Antibody recognition of a CdiI immunity protein domain

The surface covered by the binder centres on a helix end and the adjoining loop, which offer backbone groups and a phenylalanine amid charged side chains. A tyrosine-bearing helix and a glycine-rich loop complete the site. The target is a CdiI immunity protein domain-containing protein from Alteromonadales, and the binder is an antibody Fv. All structures and outcomes here are computational, predicted by a model and not measured in any experiment.

Target sequence: MNRVEALEQIITFGGFREEAFGELVNFAFDCEVELFEVNNDILEVVLKKYLSNFISSDELEEWANFIECRDDVNYAKVEGFIYALANPELMGKITDNKIYKMLEVLSAS

Starting design: VH: QVQLVQSGAEVKKPGASVKVSCKAFGYNFELQAMHWVRQAPGQGLEWVGWIIPKKGDTNYAQKFQGRVTMTRDTSISTAYMELSRLRSDDTAVYYCARMGKDTRGIEIWGQGTMVTVSS VL: DIQMTQSPSSVSASVGDRVTIACRASESVSSYLNWYQQRPGKAPQLLIYAASNLYSGVPSRFSGSGSGTDFTLTINSLQPEDFATYYCQQTNSDSMTFGGGTKLEIK

In silico complex, binder last:
Amino acid sequence: MNRVEALEQIITFGGFREEAFGELVNFAFDCEVELFEVNNDILEVVLKKYLSNFISSDELEEWANFIECRDDVNYAKVEGFIYALANPELMGKITDNKIYKMLEVLSAS
Amino acid sequence: QVQLVQSGAEVKKPGASVKVSCKAFGYNFELQAMHWVRQAPGQGLEWVGWIIPKKGDTNYAQKFQGRVTMTRDTSISTAYMELSRLRSDDTAVYYCARMGKDTRGIEIWGQGTMVTVSS
Amino acid sequence: DIQMTQSPSSVSASVGDRVTIACRASESVSSYLNWYQQRPGKAPQLLIYAASNLYSGVPSRFSGSGSGTDFTLTINSLQPEDFATYYCQQTNSDSMTFGGGTKLEIK
């Protein structure tokens, strides 16, 4: 799989997520081009995976940290949500109620 | 104590529809997904889909897309699964279920509802 | 969908025996593999999650191992209450799928 495909698998919680992490070690850390965008639709899908109990609070936090650490990922449209998920000690614990409220804000915008 | 209590057995003819109910106790029904799983006699388990009750968001397995409808009534903490255009191979026990986040496994099952489709 | 294949389809064993049940996935599921026990006339019950972790209240005679595509459930010192059908389940995909089951009969 190529770099963009690996980013997609990781960011969407795809079935080849573990393989995708392995593939990313084959590419340079530095990338001056943003190769993948995290938009409202992707965030909504991931938040629903949490509410359907497919992913845990720890997995959702790690997902947000991964996105924040990547130069090749554009998350500007959802930056506030990613920050809150990456920093639960500052922004509050990840719970069903918190994630549902995030979905409500997404649908109102 | 978390508990899921389902409606009673149903006998249907091919082409009909069936609606199974699942009443939830002991947790926040509105915020947690309700899963549905079926098991044909002597066969394995098949995931049907889920509903998140508060706004009724659903996700269905591809096999059931177009034939299944999941709904709820949050005032009575009850989820519903309706399967239409029934065939004889829809004969199965239908379970409502709650999945655990830490296990990704089904930790709470309803008692099951037998649906028999026969001419 | 990820196909899950269990073997054997049935096994007969005596109390005190060690029994091993296999589960194979059509593609890697990492360690996202659960095991269930289903007694006749009952809903399934979670035994093992994430390949090797015992669910709450499950006796230590049950164990799970494996990763990727090949997984094993082991019952050490089989007891009469272990008469049941056992299912594996992958949760690597949110289109989760189950194995066909292994029926364990006690002699």

Residues are numbered sequentially along each chain, without an antibody numbering scheme. Binder residues carry VH or VL, and those without a prefix belong to the target. Each trial modifies, and is compared with, the best design so far, called the template.

Trial 1. The replacements are VH R104K + VL S95T. The arginine packs against F54, hydrogen-bonds to its backbone and forms a salt bridge with E59, while the serine has no steady contact. The variant scores about level with the starting design, which remains the template. Lysine keeps the arginine's contacts and adds I55, and threonine grazes F54, but VL D94 loses its salt bridge to K49. Either cation seems able to serve beside E59.

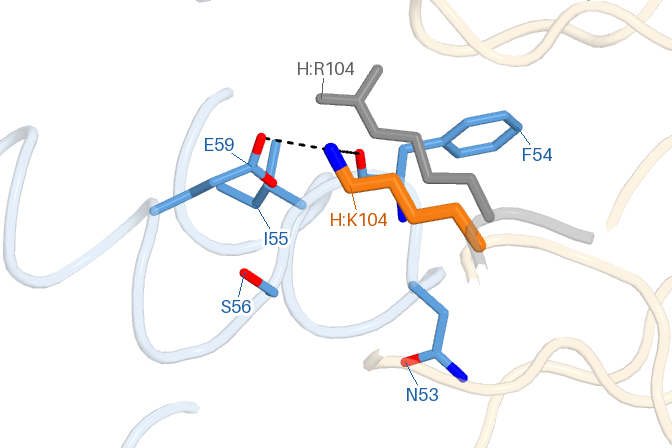
VH R104K near F54, I55 and E59, with the old side chain gray, the new one orange and target residues blue. Dashes in these pictures mark polar contacts in a single prediction; a bond that most other predictions lack is treated as absent in the text.

Trial 2. In VH K55L + VH K101R + VL N92I, the first lysine lies against Y100, the second reaches Y50, N53 and S56 and pairs with D96, and the asparagine hydrogen-bonds to the G15 backbone. The combination is predicted to stabilize the complex and becomes the template. Leucine covers Y100 and isoleucine rests on G15. Arginine preserves the lysine's contacts, adding I55 and another hydrogen bond to Y50. Nonpolar packing and the guanidinium's extra hydrogen-bond donors may both help, though their shares cannot be separated.

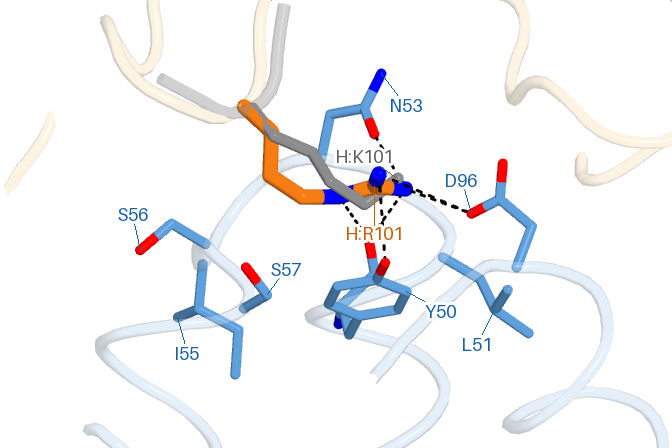
VH K101R among Y50, N53, I55, S56 and D96.

Trial 3. VL Y32R + VL D94W exchanges a tyrosine resting on E18 and an aspartate that pairs with K49 and touches F54. The result is expected to be a weaker binder and is set aside. Arginine forms a salt bridge with E59, and tryptophan spreads over V45, K48, K49 and F54. These gains may not repay the loss of tyrosine packing and of a countercharge for K49.

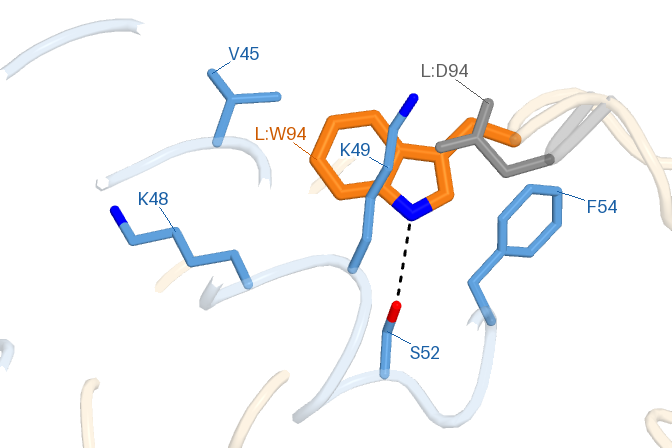
VL D94W beside V45, K48, K49 and F54.

Trial 4. VH A33H + VH R101I + VL E27V alters the alanine against S52, the arginine linking Y50, N53 and D96, and a glutamate against F16. It scores far below the template. The model cannot place this binder reliably, so its contacts are unknown. Crowding at S52 and removal of the charge facing D96 are both plausible causes.

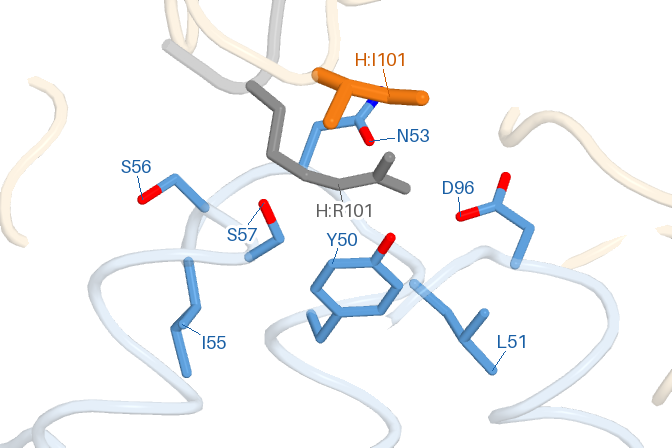
VH R101I with Y50, N53, I55 and D96.

Trial 5. Before VH L55F + VL I92N + VL S93L, the leucine lies on Y100, the isoleucine meets G15 and the serine brushes F54. The set is predicted to be damaging, and the template stands. Phenylalanine extends to L103, and the new leucine takes over at G15 as the restored asparagine draws back. Losses elsewhere may outweigh this: VL D94 leaves K49 and F54, and VH R101 leaves I55.

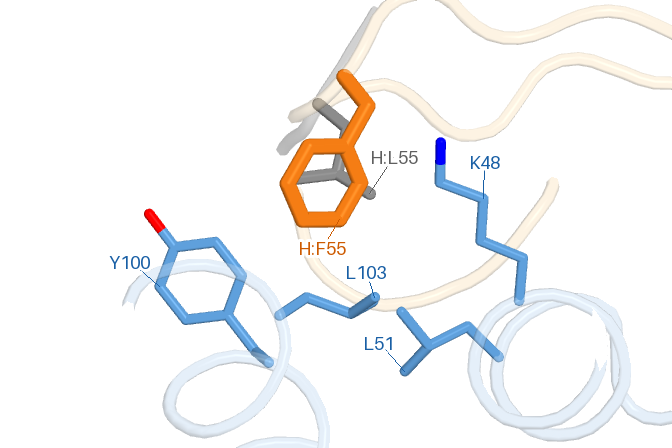
VH L55F near K48, L51, Y100 and L103.

Trial 6. VH L55V + VH R104N shortens both the leucine on Y100 and the arginine that joins F54 to E59. The pair is predicted to destabilize the complex and is dropped. Valine still meets Y100, while asparagine packs along the central loop and hydrogen-bonds to the N53 and I55 backbones. Being neutral, it cannot maintain the E59 salt bridge, which is probably part of the cost.

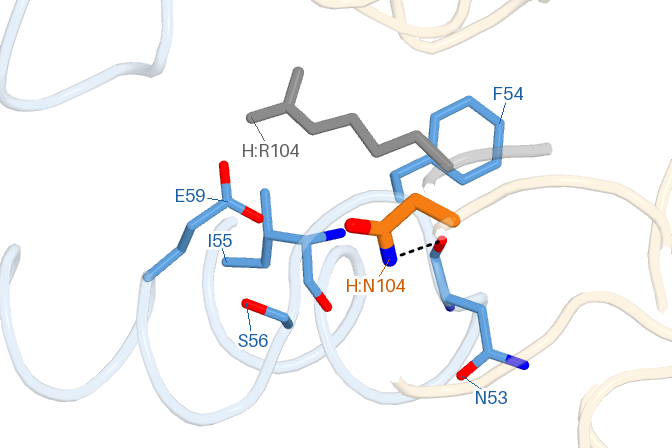
VH R104N beside N53, F54, I55 and E59.

Trial 7. The replacements VH Q32N + VH K54L + VH G100Q involve a glutamine hydrogen-bonded to D96, a lysine along Y100 and a glycine just touching N53. A much weaker binder is expected, so none is kept. No dependable arrangement of the complex emerges. Asparagine might fall short of D96, or the loop might lack room for a side chain in place of glycine, but both ideas are conjecture.

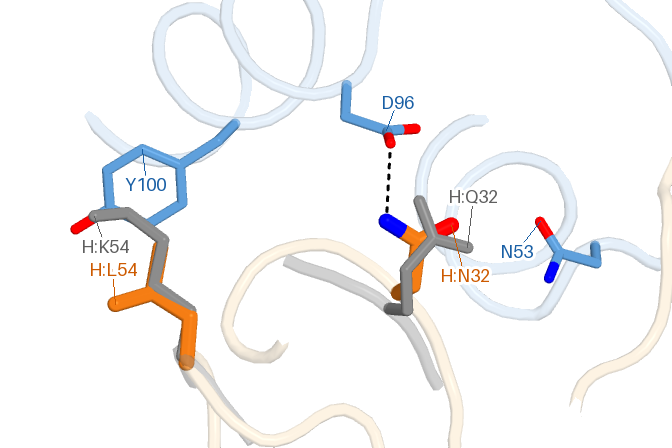
VH Q32N and VH K54L with N53, D96 and Y100.

Trial 8. VH R104K + VL T91L + VL S95T combines the replacements of trial 1 with one at a threonine that only skims F54. The arginine engages F54 and E59, and the serine has no regular partner. This design scores above the template and succeeds it. Lysine holds E59 and the F54 backbone, while VL L91, VH H35 and VH W50 all gain packing against F54. Since the other two replacements made little difference earlier, the leucine is the likeliest contributor, perhaps by enclosing the ring, although the templates differ.

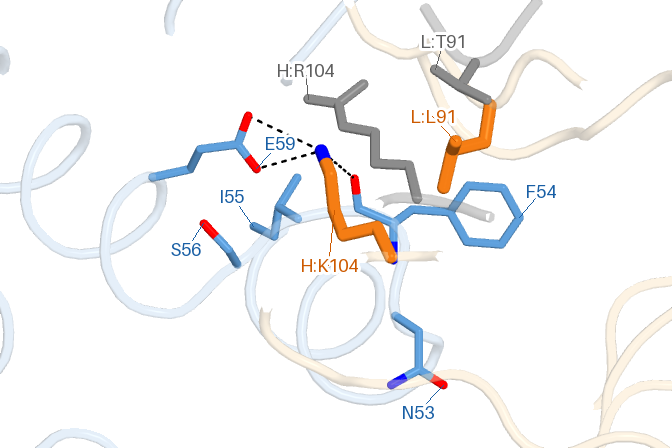
VH R104K and VL T91L around F54, I55 and E59.

Trial 9. VH A33Y + VH L55Y puts tyrosines in place of the alanine at S52 and the leucine at Y100. The change is predicted to be severely damaging and is discarded. The binding geometry is too uncertain to read. As in trial 4, a ring replaces VH A33, which suggests, without isolating the effect, that space beside S52 is limited.

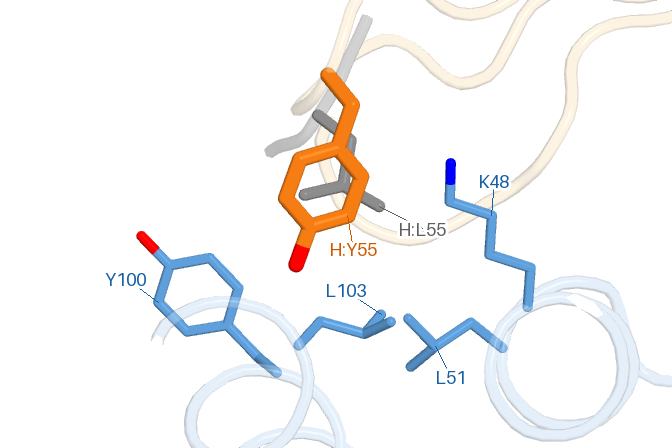
VH L55Y with K48, L51, Y100 and L103.

Trial 10. Two leucines change in VH L55M + VL L91K, the first touching Y100 and the second F54. The variant scores far below the template, which is retained. Methionine reaches K48, Y100 and L103. The new lysine lies against F54 and hydrogen-bonds to its backbone, while VH K104 loses its own bond there. Partly burying a charge beside the ring, in competition with another lysine, could explain the penalty.

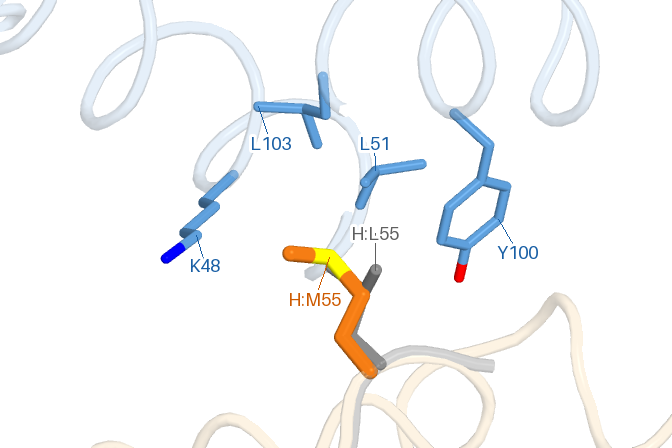
VH L55M among K48, L51, Y100 and L103.

Trial 11. VH Q32K + VH K54I + VL T95V replaces the glutamine bonded to D96, the lysine on Y100 and a threonine at the fringe of F54. Strong destabilization is predicted, and the template is unchanged. The new lysine forms a salt bridge with D96, and the other two positions keep their partners. However, VH L31 loses its backbone hydrogen bond to Y100, and VH I52 parts from that ring. A poorer fit around Y100 may cost more than the ion pair returns.

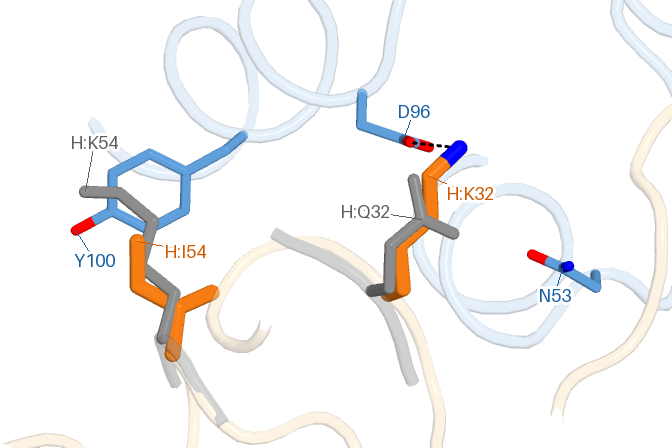
VH Q32K and VH K54I near N53, D96 and Y100.

Trial 12. In VH Q32H + VH I52F + VH R101H, the outgoing glutamine bonds to D96, the isoleucine spans L51 and Y100, and the arginine engages Y50 and D96. This is expected to be a far weaker binder and is not carried forward. Both histidines hydrogen-bond to D96, and phenylalanine keeps the isoleucine's partners. Histidine is mostly uncharged, however, and the D96 salt bridge disappears, as does the bond from VH L31 to Y100. Either loss could matter.

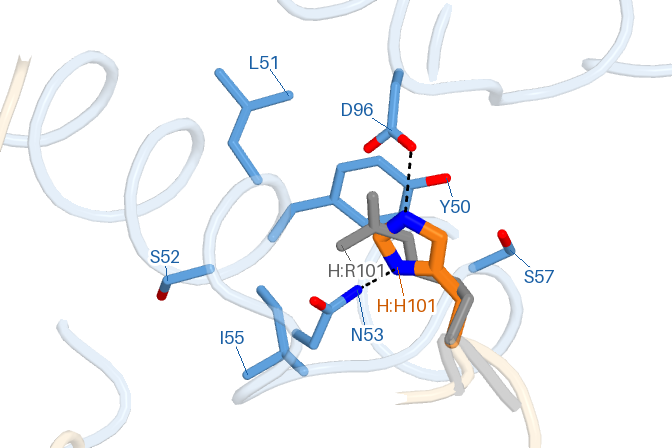
VH R101H beside Y50, N53 and D96.

Trial 13. VH A33S + VH L55Y + VH D57Y changes the alanine on S52, the leucine on Y100 and the aspartate paired with K48. Together they are predicted to be highly damaging, so the template stays. Serine still meets S52, VH Y55 adds a hydrogen bond to E104, and VH Y57 lies against K48 and L103. K48 is thus covered but deprived of its countercharge, a probable liability.

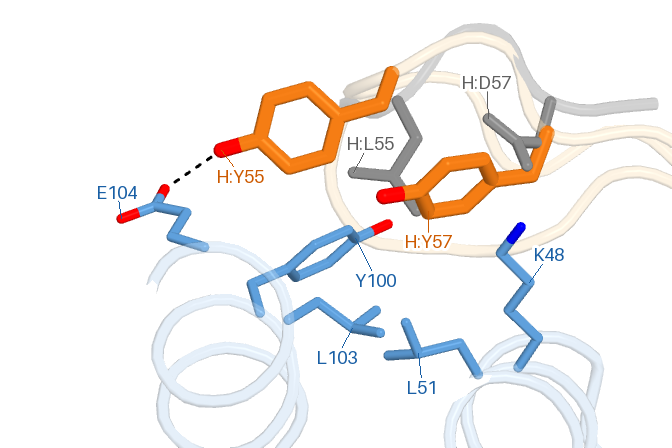
VH L55Y and VH D57Y with K48, Y100, L103 and E104.

Trial 14. VH M34I + VL L33R replaces two residues that have no lasting contact with the target. The pair is predicted to be advantageous and enters the template. Neither new side chain engages the target either. Elsewhere, VH D57 packs against K48, VL V29 meets F16 and the VL S31 backbone bonds to E18, while VL Y32 loses a hydrogen bond to E59. The loops may settle differently, but direct contacts do not explain the gain.

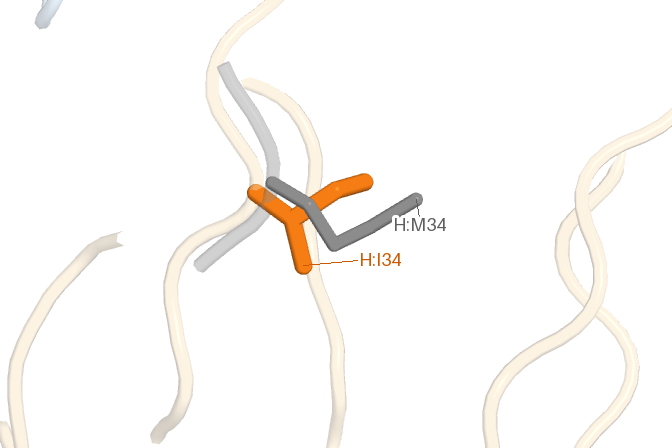
VH M34I, with no target residue close enough to be drawn.

Trial 15. VH D57G + VL S30E + VL D94G removes the aspartate paired with K48, a serine grazing E18 and an aspartate now only lightly touching K49 and F54. The design scores far below the template and is not adopted. Glutamate hydrogen-bonds to the backbone at G15, R17 and E18, but VL S31 and VL S93 lose their bonds to E18 and F13. VH G57 makes no steady contact. As in trial 13, the missing K48 salt bridge is a suspect, and the glycines may also loosen their loops.

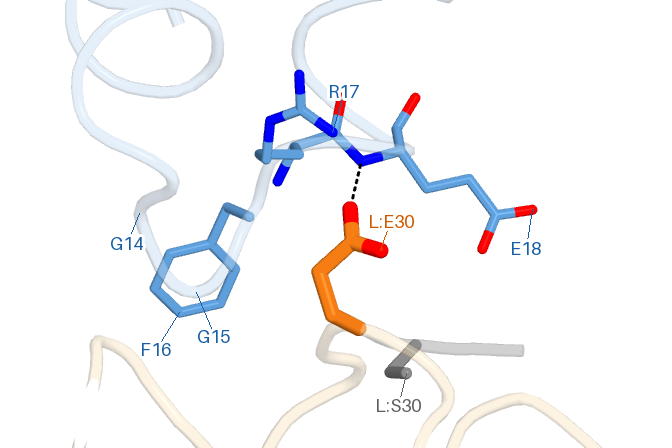
VL S30E beside G15, F16, R17 and E18.

The best design overall comes from trial 14 and carries VH M34I + VH K55L + VH K101R + VH R104K + VL L33R + VL T91L + VL N92I + VL S95T. It scores far above the starting design, and its interface is modelled with confidence.

Final design: VH: QVQLVQSGAEVKKPGASVKVSCKAFGYNFELQAIHWVRQAPGQGLEWVGWIIPKLGDTNYAQKFQGRVTMTRDTSISTAYMELSRLRSDDTAVYYCARMGRDTKGIEIWGQGTMVTVSS VL: DIQMTQSPSSVSASVGDRVTIACRASESVSSYRNWYQQRPGKAPQLLIYAASNLYSGVPSRFSGSGSGTDFTLTINSLQPEDFATYYCQQLISDTMTFGGGTKLEIK

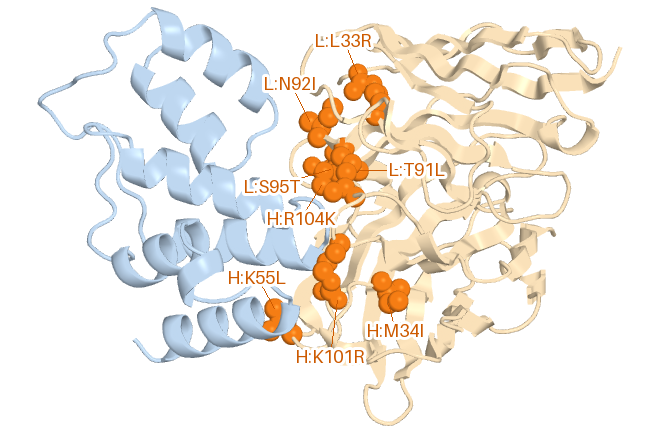
The whole final complex, with the target pale blue, the binder pale orange and side chains that differ from the start as orange spheres.

The predictions favor a binder that encloses two aromatic rings and answers the charges around them. F54 is best served by nonpolar VL L91 alongside VH H35 and VH W50. Y100 is covered by VH L31, VH I52, VH K54 and VH L55, and also hydrogen-bonds to the binder's backbone. The preferred charges are arginine at VH 101 for D96, lysine or arginine at VH 104 for E59, and aspartate at VH 57 for K48. Glutamine at VH 32 suits D96, and a small residue at VH 33 suits S52.

Because the replacements come in groups, these preferences remain inferences. The predictions disfavor designs with a ring at VH 33, a charge at VL 91, looser packing around Y100, or uncharged partners in place of those for K48, E59 and D96. Added contact area does not rescue such designs, whereas changes just outside the interface can improve the predicted fit.